# Nanobody substitutions at the SpaK interface

The target is the type III secretion system chaperone SpaK from Betaproteobacteria.

Target sequence: MDMQNLDIATLVKAALQHLGFPGGPVKDIDGHSTICFNFDDAPSIYLVKDEYSVWLWSRISEFNESAMAQYGNDLLTHLMEPQAYLQMGQPILAERDGYLEYRGALHQDFLQSPESFGFSLQSFFNSMSDAHEIVNR

Starting nanobody, numbered sequentially rather than by an antibody scheme: QVQLQESGGGLVQAGGSLRLSCAASGTIISEMYMGWYRQAPGKERELVAGINSAGLKIYADSVKSRFTISRDNAKNTVYLQMNSLKPEDTAVYYCAASRPGEEEPTYWGQGTQVTVSS

Predicted structure:
Amino acid sequence: MDMQNLDIATLVKAALQHLGFPGGPVKDIDGHSTICFNFDDAPSIYLVKDEYSVWLWSRISEFNESAMAQYGNDLLTHLMEPQAYLQMGQPILAERDGYLEYRGALHQDFLQSPESFGFSLQSFFNSMSDAHEIVNR
Amino acid sequence: QVQLQESGGGLVQAGGSLRLSCAASGTIISEMYMGWYRQAPGKERELVAGINSAGLKIYADSVKSRFTISRDNAKNTVYLQMNSLKPEDTAVYYCAASRPGEEEPTYWGQGTQVTVSS
């Protein structure tokens, strides 16, 4: 897929309609391809298009090495679960700017229609929310 | 005929709270998207918060954690609880509705003014 020709804003608008929202405005945080989804009781999801992929990512907690000893086994077990909508089949966990980030690049097959993109967004939300719950118990 | 009527607007000091209400008639709100939008002078109307028929809620980044959308299906009413209000929240607030699959809201209230003073 040629990422330069992908109109991510149109795809996101259509996917929101699939999920039961009018293609309402999403905030472009950096003035480029970053889109932010904000929820009532869950971390925000950020969407970024680069030359190669569409990435979803969330800050699921502050990073705390000593706290990881308490939830690390459960979090690793969660990360081992296959997630076919992701390009690498599993999400990435990373520390950035003092936060624990849950990240995934979408498989290109899930950028082909509003329905498949909407499925990916919902799947990432559910999976990210599970990780968030693990790290904040 | 679908009608939406906003109430609860007014003048409030920064840091204060307001609760907006949108009473609906001519439809069953649990089957619809319901949303709050706002328009400040010289600006385009923007989404503040939305709730779909399944109960999933979305918020503009500028209001996340300060505003809460909710609905009472028995009263056929949607609410916007606004806390920690800032002068930049000053706008006319509109209630809007649409049926599933519509690209834009098709039903709008007349709006209620919210003014936040320093």
């Amino acid at each position: 897929m040629d990422m330069q020709n992908l109109d991510i804003a149109t795809l996101v608008k259509a996917a929101l309609q699939h999920l039961g929202f009018p293609g309402g405005p999403v905030k472009d945080i950096d003035g480029h391809s970053t889109i932010c989804f904000n929820f009532d009781d869950a971390p925000s999801i950020y969407l970024v298009k680069d030359e190669y992929s569409v990435w979803l990512w969330s800050r699921i907690s502050e990073f705390n090495e000593s706290a990881m000893a308490q939830y690390g086994n459960d979090l690793l077990t969660h990360l081992m679960e296959p997630q076919a909508y992701l390009q690498m089949g599993q999400p990435i966990l990373a520390e950035r700017d003092g936060y624990l980030e849950y990240r995934g690049a979408l498989h290109q097959d899930f950028l082909q229609s509003p329905e498949s993109f909407g499925f990916s967004l919902q799947s990432f939300f559910n999976s990210m929310s599970d990780a968030h719950e693990i790290v904040n118990r | 005929q679908v009608q939406l009527q906003e109430s609860g607007g007014g003048l409030v000091q920064a840091g204060g709270s307001l609760r907006l209400s949108c009473a609906a008639s001519g439809t069953i709100i649990s089957e619809m998207y319901m949303g709050w939008y706002r328009q400040a002078p010289g600006k385009e109307r923007e989404l503040v918060a939305g709730i779909n028929s399944a109960g999933l809620k979305i918020y503009a980044d500028s209001v996340k954690s300060r505003f809460t959308i909710s609905r009472d299906n028995a009263k056929n009413t949607v609410y916007l609880q606004m806390n920690s209000l800032k002068p930049e929240d000053t706008a006319v607030y509109y209630c809007a509705a649409s049926r599933p699959g519509e690209e834009e809201p098709t039903y709008w209230g007349q709006g209620t003014q919210v003014t936040v003073s320093s």

All structures and outcomes here are computed predictions, not measurements, and real binding may differ.

## The CDRs around target D40 and F21

Trial 1 is K57R in CDR2, where the lysine lies against target D40 and forms a salt bridge with it. The substitution is computed to be strongly unfavorable. No reliable binding pose emerges, and since arginine keeps the positive charge, the contacts don't explain why.

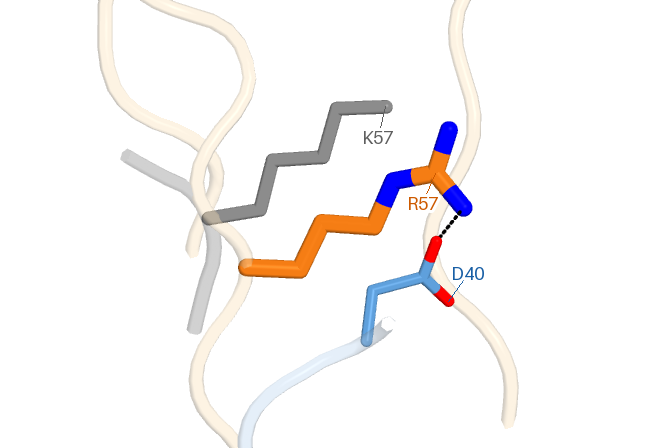
K57R beside target D40, with the old side chain in gray, the new one in orange and the target in blue. Dashes in these pictures mark polar contacts in a single prediction; the text follows the consensus of the predictions, so the two can differ.

Trial 2 makes Y33S/P100S. Y33 in CDR1 rests on target F21 and P22, while P100 in CDR3 has no consistent contact. The pair is computed to be favorable and becomes the parent sequence, on which further substitutions are made.

The nanobody shifts: S33 meets target G20, and S100 hydrogen-bonds to the backbone of target H18. In the framework, Y37 bonds to the backbone of target P22, and L47 reaches target F21 and G24. Hydrogen bonds from Y59 to target D40 and from E103 to target G23 are lost. Removing the ring may let the framework settle closer, but neither substitution is tested alone.

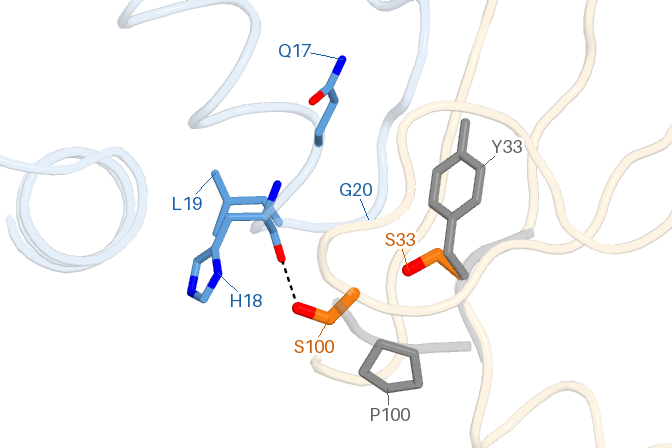
Y33S/P100S near target Q17, H18, L19 and G20, with the old binder overlaid on the new pose.

Trial 3 is L56Y/E102L. L56 in CDR2 sits among target F21, F39 and F125, whereas E102 in CDR3 only grazes target Q17 and P22. The computed effect is strongly unfavorable, leaving no dependable pose. Tyrosine may be too large or polar for that phenylalanine cluster, though E102L could also be responsible.

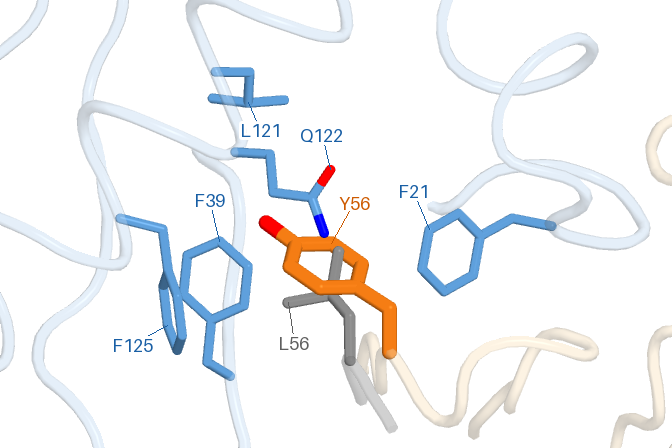
L56Y with target F21, F39, L121, Q122 and F125.

Trial 4, L56I/S100Y, changes the same leucine and the serine bonded to target H18. It is computed to be neutral, so the parent sequence stays. I56 keeps target F39 and F125 but loses F21, and Y100 trades the hydrogen bond for packing against target L19 and G20. Gains and losses may roughly cancel.

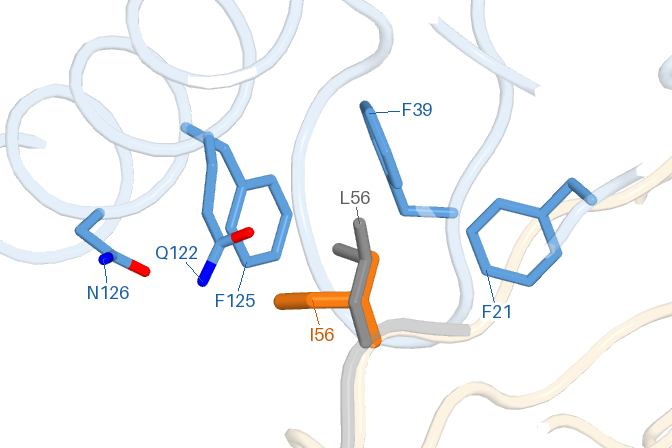
L56I with target F21, F39, Q122, F125 and N126.

In trial 5, S33Y/E102S replaces the serine touching target G20 and the glutamate skimming target Q17 and P22. This is computed to be strongly unfavorable. Y33 returns to target F21 and P22, and S102 makes backbone hydrogen bonds with target Q17 and G23, but binder Y37 and L47 lose the contacts gained in trial 2. That fits the idea that a bulky residue 33 holds this part of the framework away, without proving it.

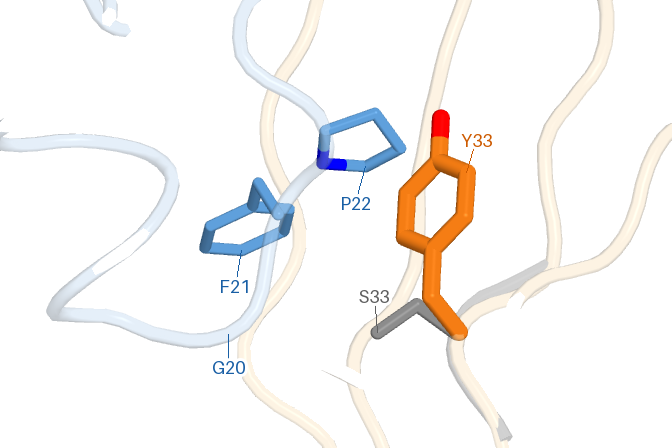
S33Y near target G20, F21 and P22, with the old binder overlaid on the new pose.

Trial 6 repeats K57R on the current parent sequence, where the lysine still pairs with target D40. This time the computed result is neutral, and the substitution is not kept. Arginine preserves both the packing and the salt bridge. The contrast with trial 1 suggests that its effect depends on the surrounding sequence.

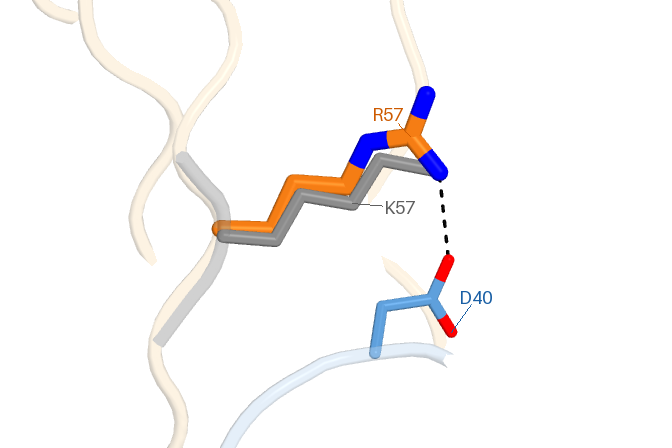
K57R next to target D40.

Trial 7 is K57R/S98F, adding a change to a CDR3 serine that touches target P22. Together they are computed to be unfavorable. R57 keeps the salt bridge and F98 contacts target G20 and P22, but binder G101 loses its backbone hydrogen bond with target Q17. Because K57R alone is neutral in this background, the likely cause is the phenylalanine, perhaps by displacing CDR3.

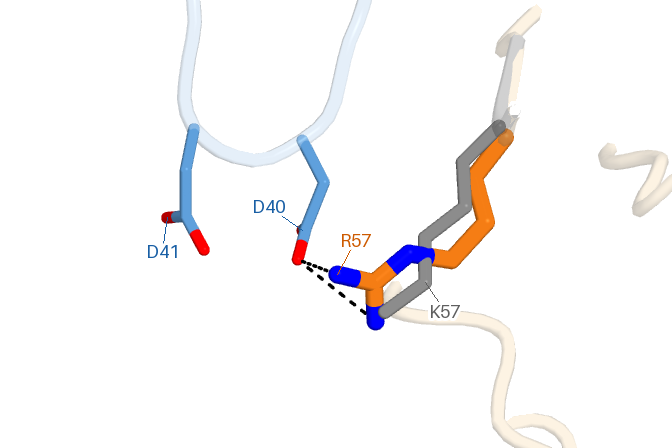
K57R with target D40 and D41.

## CDR2 and CDR3 along target residues 17–22 and 38–40

Trial 8 makes I51V at a CDR2 position that only brushes target F21. The substitution is computed to be favorable and joins the parent sequence. Valine has just as little contact, but binder S33 gains a hydrogen bond to the backbone of target G20. The benefit is probably indirect, through a small adjustment within the nanobody.

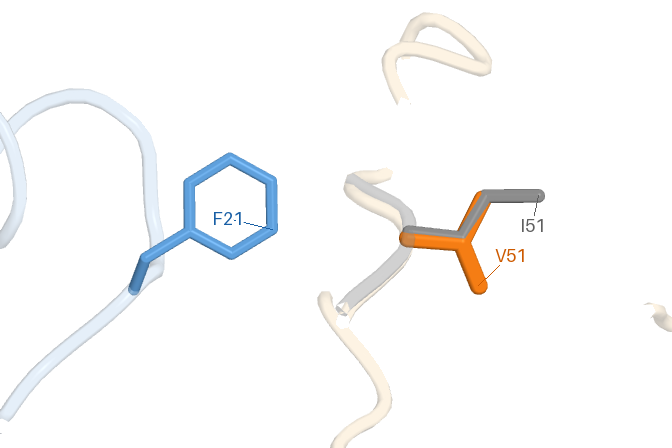
I51V beside target F21.

Trial 9 is V51E/Y59H. V51 is at the fringe of target F21, while Y59, also in CDR2, lies along target N38, F39 and D40 and hydrogen-bonds to N38 through its backbone. The outcome is computed to be strongly unfavorable. H59 retains the backbone-to-backbone bond but loses a further bond to target N38 and the contact with D40; E51 still hardly reaches the target. The lost contacts could be to blame, as could a charge at a position that usually faces the nanobody core.

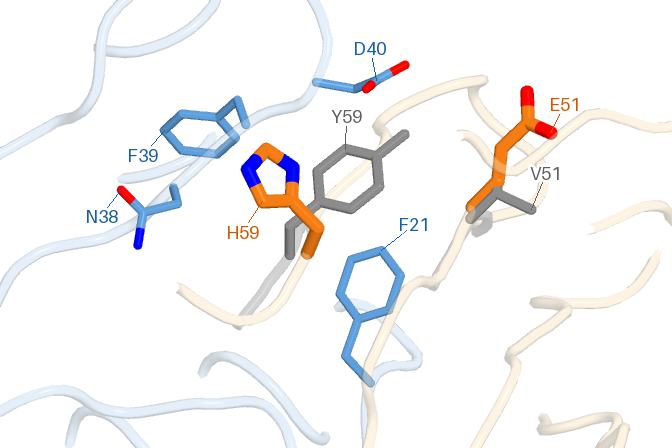
V51E/Y59H with target F21, N38, F39 and D40.

Trial 10, S98Q/E104M, alters two CDR3 residues near target P22: S98 rests against it and E104 only skims it. The computed effect is strongly unfavorable. Q98 keeps that contact and bonds to the backbone of target Q17, while M104 stays peripheral. However, binder S33, S100 and G101 lose their hydrogen bonds to the target backbone. As in trial 7, a larger residue 98 may disrupt more than it adds.

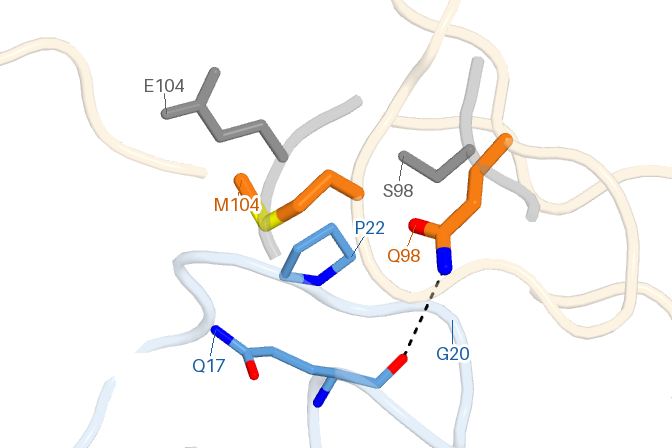
S98Q/E104M with target Q17, G20 and P22.

Trial 11 is N52A, removing a CDR2 amide that hydrogen-bonds to the backbone of target L19 and leans on target F21. It is computed to be unfavorable. Alanine still touches F21, and binder S33 switches its bond from target G20 to L19. That rearrangement apparently cannot make up for the missing asparagine.

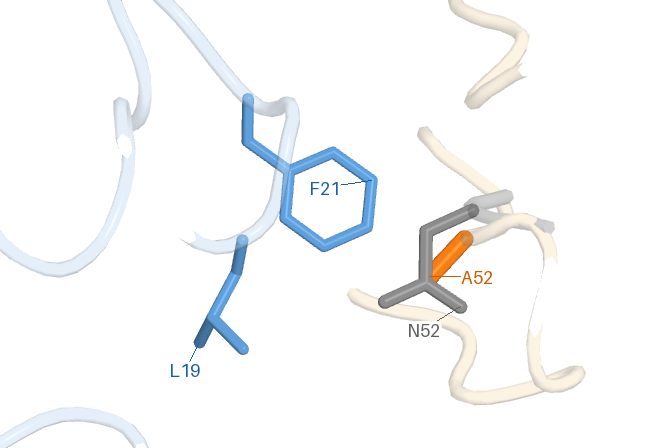
N52A with target L19 and F21.

Trial 12 makes R99Y in CDR3, where the arginine has only glancing contact with target Q17. The computed outcome is essentially unchanged, and the parent sequence keeps R99. Tyrosine finds no lasting contact, suggesting that this side chain contributes little to the interface.

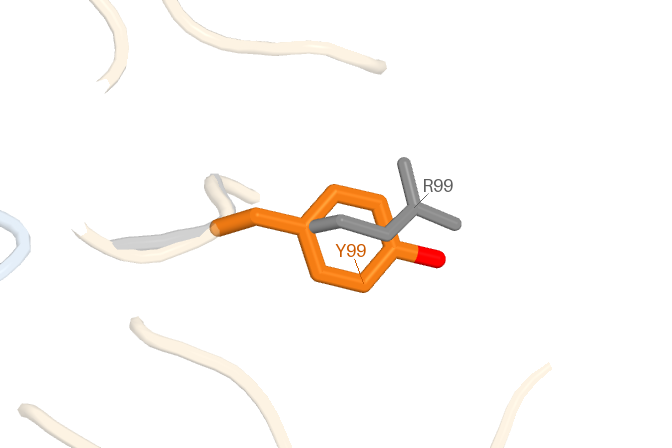
R99Y, with no target residue close enough to be drawn.

Trial 13, L56K/S98K, replaces the leucine among target F21, F39 and F125 and the serine against target P22. This pair is computed to be strongly unfavorable, and the nanobody can no longer be placed reliably. Burying charge against nonpolar surfaces is a plausible cost at either site.

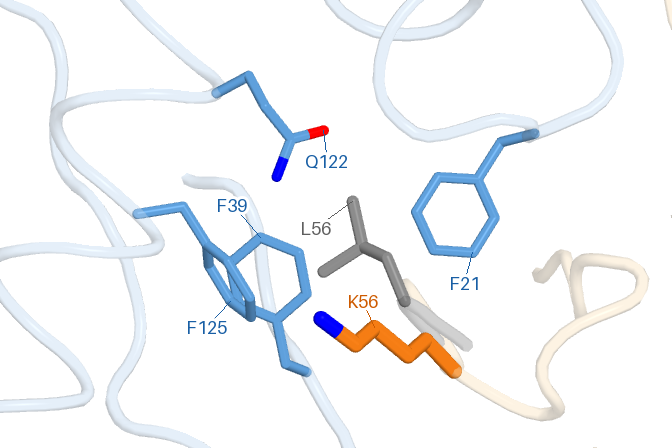
L56K with target F21, F39, Q122 and F125.

Trial 14 is V51W/P105I. V51 scarcely meets target F21, and P105 in CDR3 sits against target P22. The result is computed to be strongly unfavorable, with no well-defined pose. Tryptophan might overfill the space at 51, or losing proline might loosen CDR3; the trial cannot separate the two.

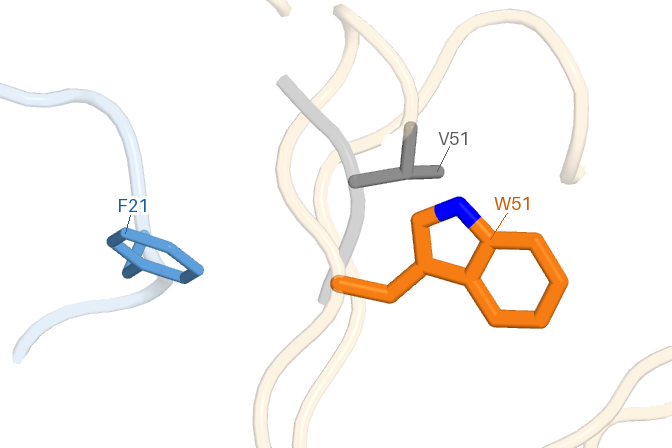
V51W beside target F21.

Trial 15 makes I58L/Y59I in CDR2. I58 contacts target F21 and F39, and Y59 runs along target N38 to D40. The pair is computed to be favorable and is carried forward.

L58 keeps both phenylalanines and adds target G24 and P25, while I59 preserves the packing and the backbone-to-backbone bond with target N38. Binder N52 and L56 now reach target Q122, and L47 reaches target P25, although K57 loses its salt bridge. Broader packing probably outweighs that loss, but the credit cannot be divided between the substitutions.

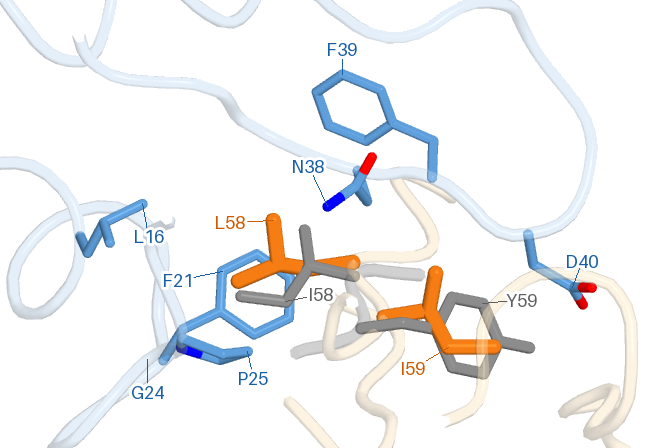
I58L/Y59I with target L16, F21, G24, P25, N38, F39 and D40.

## The whole interface

The best design carries Y33S/I51V/I58L/Y59I/P100S. It is computed to be far more favorable than the start, and its interface is predicted with confidence.

Final sequence: QVQLQESGGGLVQAGGSLRLSCAASGTIISEMSMGWYRQAPGKERELVAGVNSAGLKLIADSVKSRFTISRDNAKNTVYLQMNSLKPEDTAVYYCAASRSGEEEPTYWGQGTQVTVSS

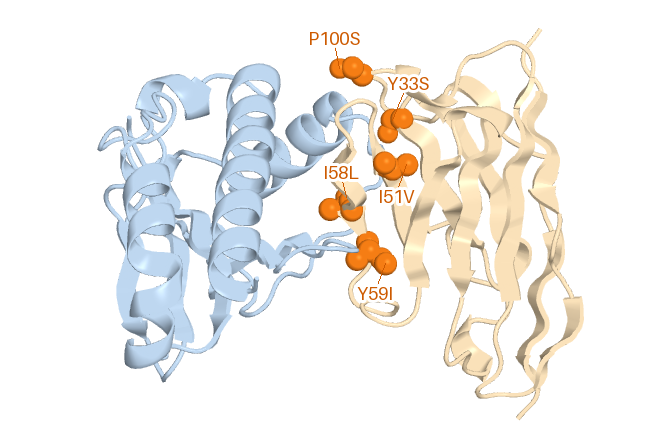
The final complex, with the target in pale blue, the binder in pale orange and side chains that differ from the start as orange spheres.

The predictions favor aliphatic CDR2 side chains against the target's phenylalanines: L56 on target F21, F39 and F125, and L58 on F21 and F39. Beside them, binder residues 57 and 59 pair backbone to backbone with target D40 and N38. Neither the salt bridge at 57 nor an aromatic ring at 59 appears essential.

Along target Q17 to P22, they favor compact residues that hydrogen-bond to the backbone, namely binder S33, N52, S100 and G101. Binder S98 and P105 rest on target P22, framework Y37 and L47 extend the interface, and valine suits position 51. The changes to avoid are removing the amide at 52 and adding bulk at 98. On the weaker evidence of paired substitutions, the predictions also disfavor tyrosine at 33 and charged or large aromatic residues at 51 and 56.